A minibinder against a phosphoesterase

The surface that this binder covered on its target, a phosphoesterase, was made of short helical stretches and the loops beside them. It mixed nonpolar side chains with charged groups and exposed backbone, and the 74-residue binder lay across it with several strands and a helix.

Target sequence: MNLPLKIGILSDTHGFIHPHIVSLFSQCDIVVHAGDIVDEKTLSVLTPKQKLVAVQGNNDSHLVQLKTTELLDLPGGTLVVNHGHMYGQRHPSHSSLREAHPNAKMIVYGHTHKQLIEQDTSPWVVNPGAAGSTRNHGSSKCLLLTIKSAQNWHIEPYNFNEL

Starting binder sequence: MELIVEKTIPVEVKIKGKIKERLIFVGKLKIGEKLIPIVMLANKNGNPLYMKVAEKEEHEEAIKELIEFYEKEN

Computed backbone of the complex, before any changes:
């Protein structure tokens, strides 16, 4: 893989997507969808240069071809993707996610529709928020990960307010 | 990326009890060499808000779903 590597991270589209996310992610090498896709046709507008990775969310049992967990071996470490719905009652426990994947560099989850980046403990835990249905949690959201080297991973949050 | 508009449908949506004007674009999204059939909701000035992938035979249902989704989110 050539550096810098750009990885678009989104979740919880629920069949709808903001066109600005589509445009942003067309510039990425890899796109990661952390689940609750619902309508798999939405994946067709996600056109990274190299690879699209998607996992099942709690509303995706009909998408039998998708795994529950995916692992990406990247410069500097492993990125793990799991929707997170099975790691806590209402909210995935970050400690449970880390215990399940102790050797990961970063864990991406979804489900809560809440964007967050937690890098103060290893593995890092991030949630892109919801790219589609926000359920009144504000704007459509995603993350952009830029890997400049094995030791230089930068995560940038995005939100797309209604214009 | 490029939107190829094949049809424009003016629609009314109900937001917080008020009727507002919006546009539906029916067409294709060109991403590189790919042409992906879509329906898109836009404001009355044509600025995009949300879109859904929909084949020709799915357009009527997709438009209904997009309007319902937008009314719920606003």
């Amino acid at each position: 893989m050539n550096l810098p590597l750009k990885i678009g991270i989104l979740s919880d589209t629920h069949g709808f997507i903001h066109p600005h996310i589509v445009s942003l992610f067309s510039q990425c090498d890899i796109v990661v969808h952390a689940g609750d896709i619902v309508d798999e046709k939405t994946l067709s507008v996600l056109t990274p240069k190299q690879k699209l990775v998607a996992v099942q969310g709690n509303n995706d049992s009909h998408l039998v071809q998708l795994k529950t967990t995916e692992l990406l071996d990247l410069p500097g470490g492993t990125l793990v993707v799991n929707h997170g719905h099975m790691y806590g009652q209402r909210h995935p426990s970050h400690s449970s996610l880390r215990e399940a994947h102790p050797n990961a560099k970063m864990i991406v989850y979804g489900h809560t529709h809440k964007q967050l980046i937690e890098q103060d403990t290893s593995p890092w835990v991030v949630n892109p928020g919801a790219a589609g249905s926000t359920r009144n949690h504000g704007s459509s959201k995603c993350l952009l990960l830029t890997i400049k080297s094995a030791q230089n991973w930068h995560i940038e949050p995005y939100n797309f307010n209604e214009l | 990326m490029e939107l190829i508009v094949e049809k424009t449908i003016p629609v009314e949506v109900k937001i917080k009890g008020k009727i507002k004007e919006r546009l539906i674009f029916v067409g294709k999204l060109k991403i590189g060499e790919k042409l992906i059939p879509i329906v898109m909701l836009a404001n009355k000035n044509g600025n995009p808000l949300y879109m859904k992938v929909a084949e020709k035979e799915e357009h009527e249902e997709a438009i209904k779903e997009l309007i319902e989704f937008y009314e719920k989110e606003n």

All structures were modeled, and the effects on binding are estimates that no experiment has tested. Each variant was built on the template, meaning the best design up to that point, and compared with it.

The first swap was I31→L, at a binder strand position that rested against the target's V45 and T47. Predicted affinity rose, and the variant became the template. Leucine kept those contacts and also reached the target's V22. Branching one carbon farther from the backbone probably let the same nonpolar bulk cover more of the patch.

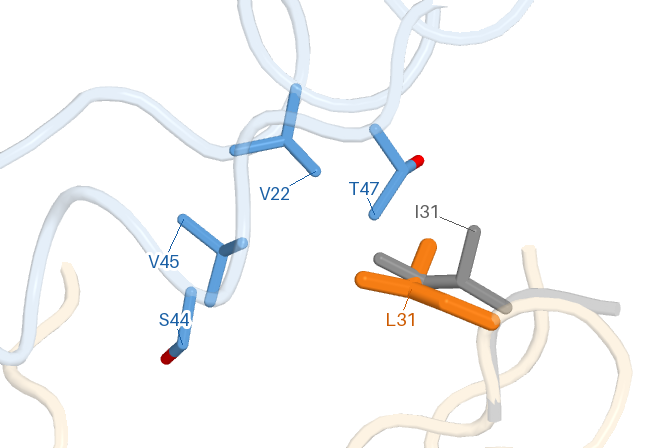
I31→L beside the target's V22, V45 and T47, with the old side chain gray, the new one orange and target residues blue. Only one of the repeated predictions is pictured each time, with dashes for its possible hydrogen bonds; the text goes by what most predictions agree on, which may be fewer bonds.

Next came I36→L, E58→A and E73→I. The binder's I36 lay on the target's S44 and V45, E58 grazed K41, and E73, on the helix, hydrogen-bonded to the S133–R135 loop. Predicted binding was much weaker, and the swaps were dropped. L36 kept the same partners, but A58 left the target and I73 only leaned on T134. Lost polar contacts may have contributed, though no swap was tested alone.

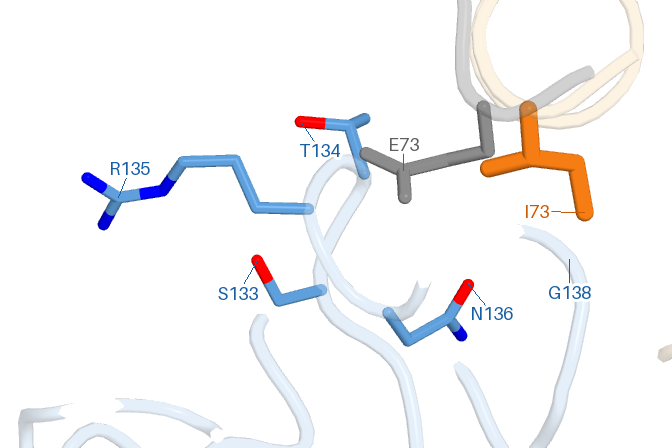
E73→I at the target's S133–N136 loop.

P48→I and M51→F altered a loop and the following strand. The binder's P48 sat on the target's P19, while M51 paired its backbone with I17 and touched I17, P19, V22 and V45. Predicted affinity fell sharply, and the template stayed. No reliable pose emerged, so contacts could not explain the result.

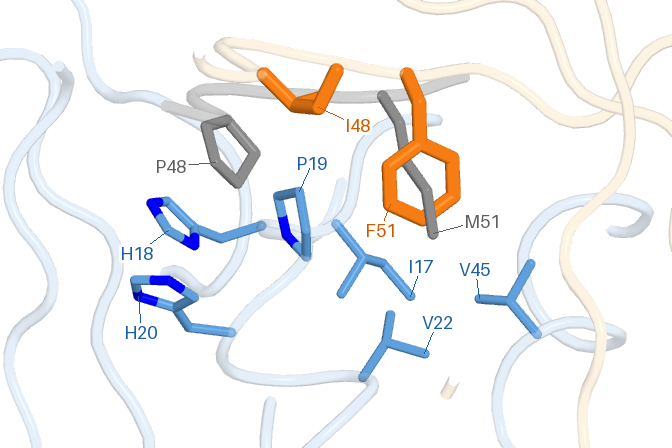
P48→I and M51→F near the target's I17, P19, V22 and V45.

Y50→R and Y70→V replaced binder tyrosines, the first lying against the target's G132 and the second hydrogen-bonding to E162. Predicted binding was stronger, and both swaps were carried forward. R50 donated a hydrogen bond to the G132 backbone and touched S140, while V70 merely brushed L163. The binder's P48 and K52 gained hydrogen bonds to H18 and G15, suggesting a better-seated strand that outweighed lost polar contacts with E162.

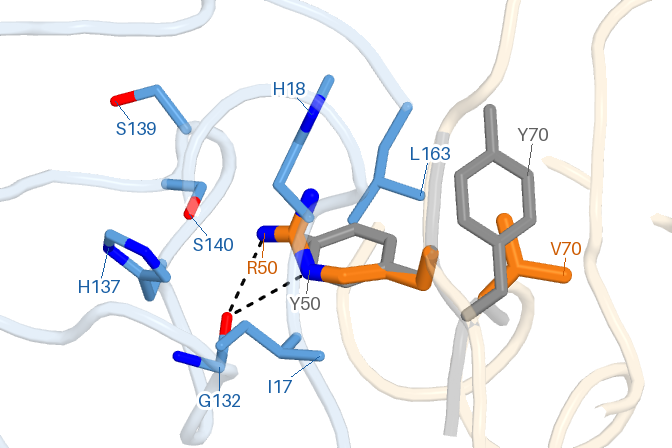
Y50→R and Y70→V with the target's H18, G132, S140 and L163.

R50→M came with L35→I and H59→Q. Of the old binder residues, only R50 held the target steadily, at G132 and S140. Predicted affinity increased, and all three swaps entered the template. M50 spread over the target's F16, I17, H18 and G132, while I35 and Q59 made no lasting contact. A flexible nonpolar chain plausibly suited this site, although the other swaps could have acted through the fold.

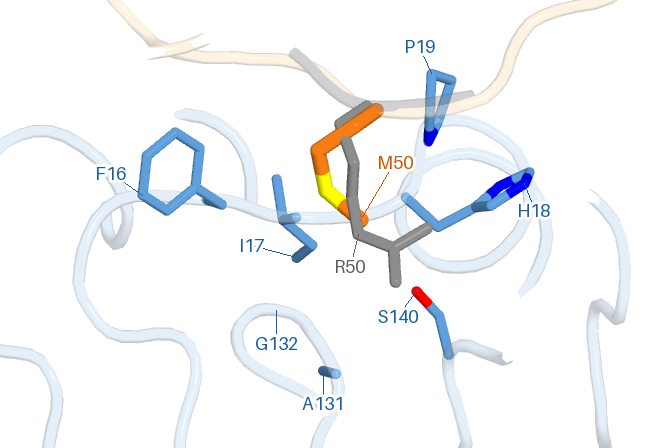
R50→M among the target's F16, I17, H18 and G132.

K52→V and F69→V changed binder residues that both touched the target's F16. K52 also hydrogen-bonded to the G15 backbone, and F69 extended to G132, S133 and L163. Predicted affinity decreased, so neither was kept. Each valine touched only F16, apparently too short to reach the other partners.

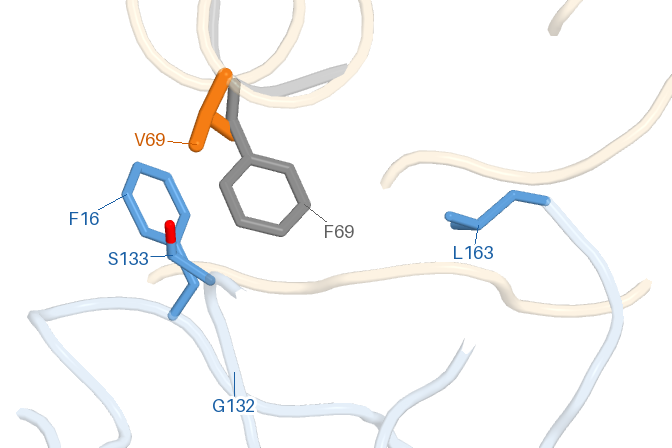
F69→V with the target's F16, G132, S133 and L163.

Another variant combined R22→Q, V53→A and E58→R. The binder's R22 skimmed the target's L163, V53 lay against K41, and E58 formed a salt bridge with that lysine. The result was far weaker predicted binding, and the template was retained. A53 added contact with T42, including a backbone hydrogen bond, but Q22 and R58 had no steady partners. Placing a positive charge near K41 may have been costly.

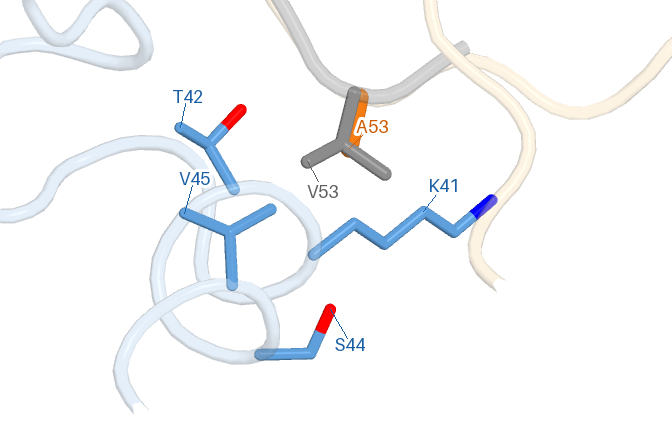
V53→A beside the target's K41 and T42.

M51→F was then paired with E73→Y. In the template, M51 touched the target's I17, P19 and V45, and E73 hydrogen-bonded along S133–N136. Predicted affinity fell steeply, and the pair was discarded. F51 kept the backbone pairing and added H18 and V22, whereas Y73 only grazed the loop. The binder's M1, L31 and K34 all lost contacts, hinting that the binder had shifted.

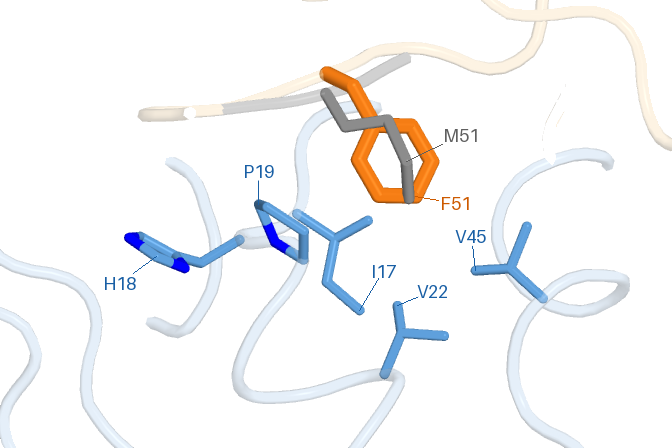
M51→F with the target's I17, H18, P19, V22 and V45.

The same M51→F swap, at the methionine over I17, P19 and V45, was also tried with N74→Q, at a terminal residue that brushed the target's N136 and L163. Predicted binding was weaker, leaving the template in place. Q74 remained marginal, and F51 again gained partners while the binder's L31 lost T47. The rigid ring may have pushed neighbors out of position, so extra contacts need not mean a better fit.

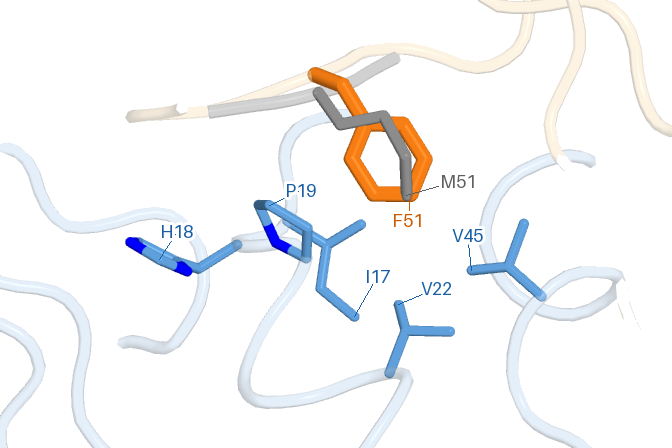
M51→F between the target's I17–P19 stretch and V45.

M50→Y restored the binder's original residue in place of the methionine on the target's F16, I17, H18 and G132. Predicted affinity decreased, and methionine stayed. Tyrosine kept I17 and G132 but traded F16 and H18 for S140 and L163. This isolated swap supported the idea that methionine fitted the F16 side of the site better.

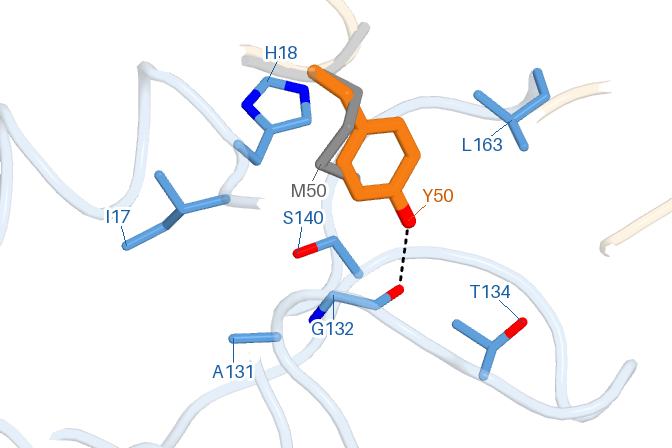
M50→Y with the target's I17, H18, G132, S140 and L163.

On its own, E73→Y replaced the glutamate bonded to the target's S133–N136 loop. Predicted affinity was essentially unchanged, and the swap was not adopted. Tyrosine lay against T134 and G138 without those hydrogen bonds, which may have been worth little because water competes for exposed polar groups. The earlier loss with M51→F therefore pointed toward F51, or toward the combination.

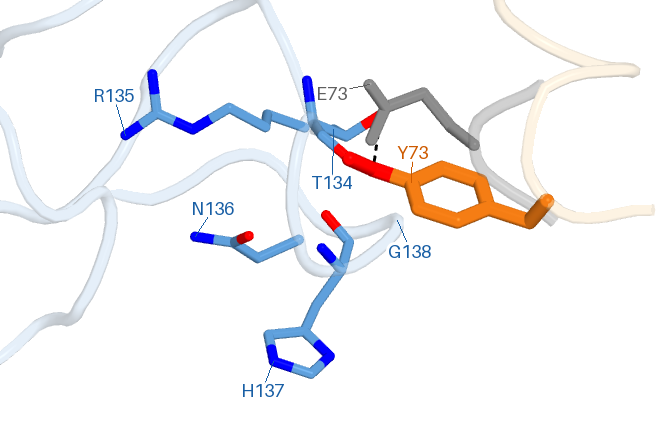
E73→Y near the target's T134 and G138, with the old binder laid onto the new pose.

E58→D and E73→Q were conservative swaps at the binder glutamates that bound the target's K41 and S133–N136 loop, respectively. Predicted binding stayed about the same, as did the template. The shorter D58 lost the salt bridge, while Q73 touched T134 and L163 and hydrogen-bonded to the G138 backbone. The bridge seemed dispensable, unless the new contacts offset its loss.

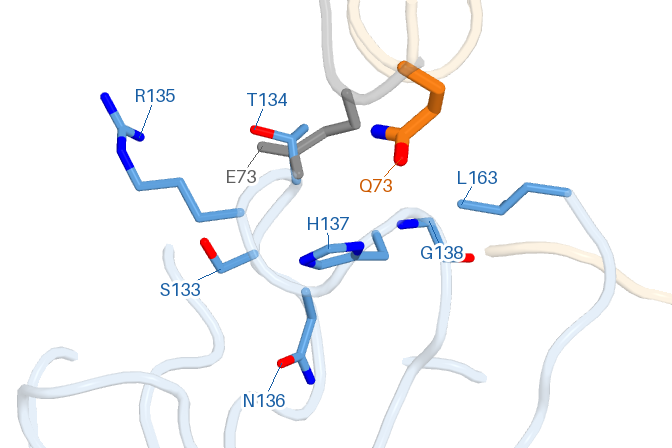
E73→Q with the target's T134, G138 and L163.

K52→Y and V70→W put aromatic rings where the binder's lysine had engaged the target's G15 and F16 and its valine had skimmed L163. A large decrease in predicted affinity followed, and both were set aside. Y52 touched G15 and F16 but lacked the hydrogen bond, and W70 scarcely reached E162. The added bulk seemingly bought little new interface.

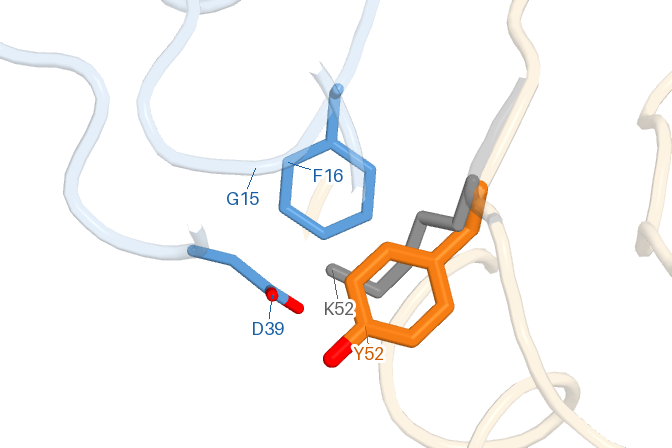
K52→Y beside the target's G15, F16 and D39.

M1→F, K34→I and M50→K were made together. The binder's M1 lay on the target's V22 and S23, K34 touched T47 and hydrogen-bonded to the S44 backbone, and M50 covered F16–H18 and G132. Predicted binding was much weaker, and none was retained. The model found no trustworthy arrangement of the complex, leaving the cause unresolved.

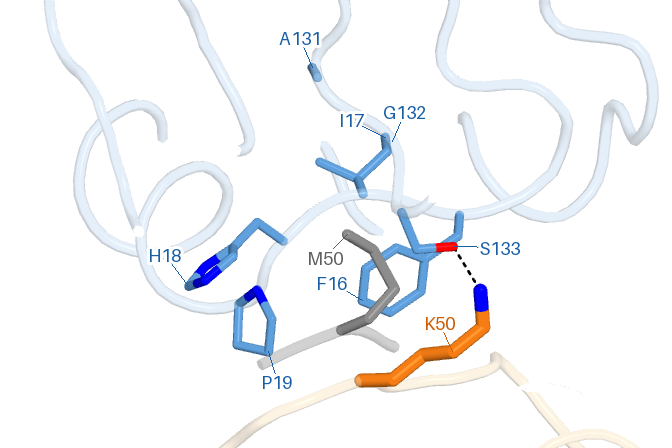
M50→K near the target's F16, I17, H18 and G132.

L49→H accompanied K52→Y. The binder's leucine had rested on the target's E162 and L163, and its lysine on F16, with a hydrogen bond to G15. Predicted affinity fell a long way, so the template held. H49 lost L163, Y52 bonded to D39 instead of G15, and the intervening M50 and M51 lost H18 and P19. Disturbed seating of this strand was a plausible cause.

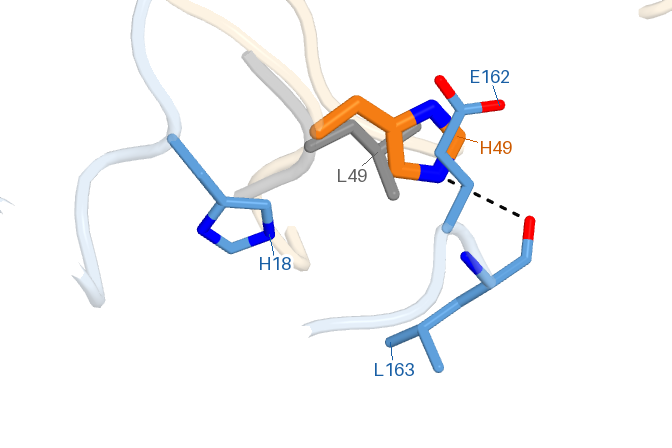
L49→H with the target's H18, E162 and L163.

N74→L changed the binder's terminal residue, which had only fleeting contact with the target's N136 and L163. Predicted affinity barely moved, and asparagine remained. Leucine just brushed H137 and G138, probably too peripheral to bury much surface.

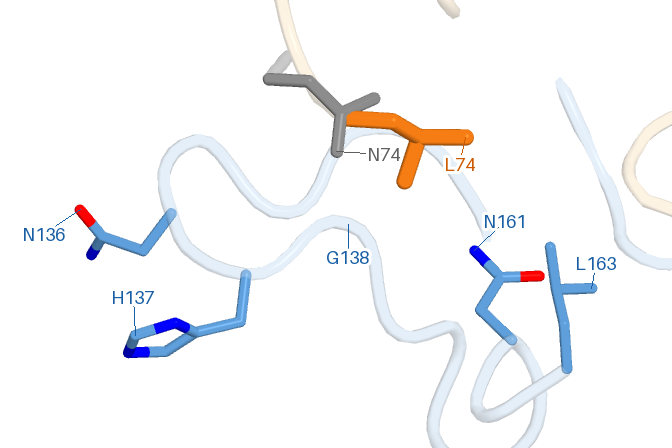
N74→L near the target's N136, H137, G138 and L163.

E73→R reversed the charge of the binder residue bonded to the target's S133–N136 loop. Predicted binding was comparable, and the template was unchanged. R73 hydrogen-bonded to the backbone of T134 and G138 and, through its own backbone, to H137. The loop evidently could accommodate either charge by offering different partners.

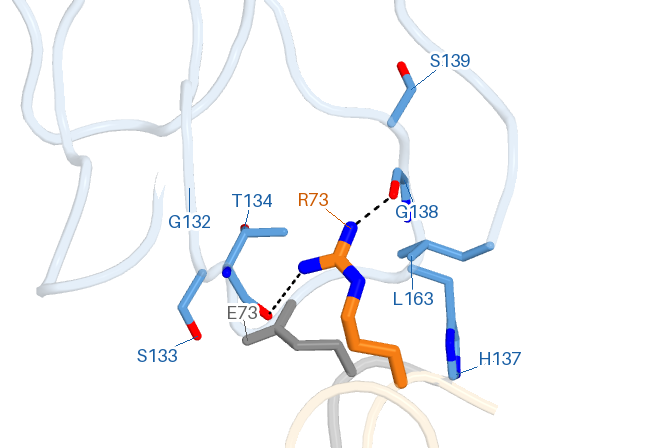
E73→R with the target's T134, H137 and G138.

The best design was the template carrying I31→L, L35→I, Y50→M, H59→Q and Y70→V. Its interface was modeled with confidence, and its predicted binding was far stronger than that of the starting binder.

Final binder sequence: MELIVEKTIPVEVKIKGKIKERLIFVGKLKLGEKIIPIVMLANKNGNPLMMKVAEKEEQEEAIKELIEFVEKEN

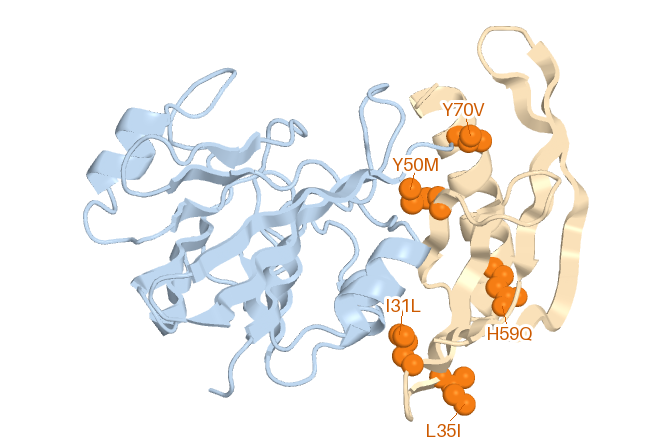
The whole final complex, with the target pale blue, the binder pale orange and side chains that differ from the start as orange spheres.

On this target, the predictions favored a binder strand laid along G15–P19, with the backbone of binder position 51 paired to the target's I17. They preferred flexible methionines at 50 and 51, and leucine at 31 to cover the target's V22, V45 and T47. The best design also kept leucine at 49 against L163, lysine at 52 to reach the G15 backbone, and phenylalanine at 69 over F16 and G132, though these three were changed only in combinations.

The predictions argued against tyrosine at binder position 50 and, less directly, against rings at 51 and 52, a small residue at 69 or a positive charge at 58 facing the target's K41. Position 73 tolerated glutamate, glutamine, tyrosine and arginine, and leucine at 74 made little difference. Overall, they favored a close fit along the central strand and neighboring nonpolar patch over any particular hydrogen bond at the rim.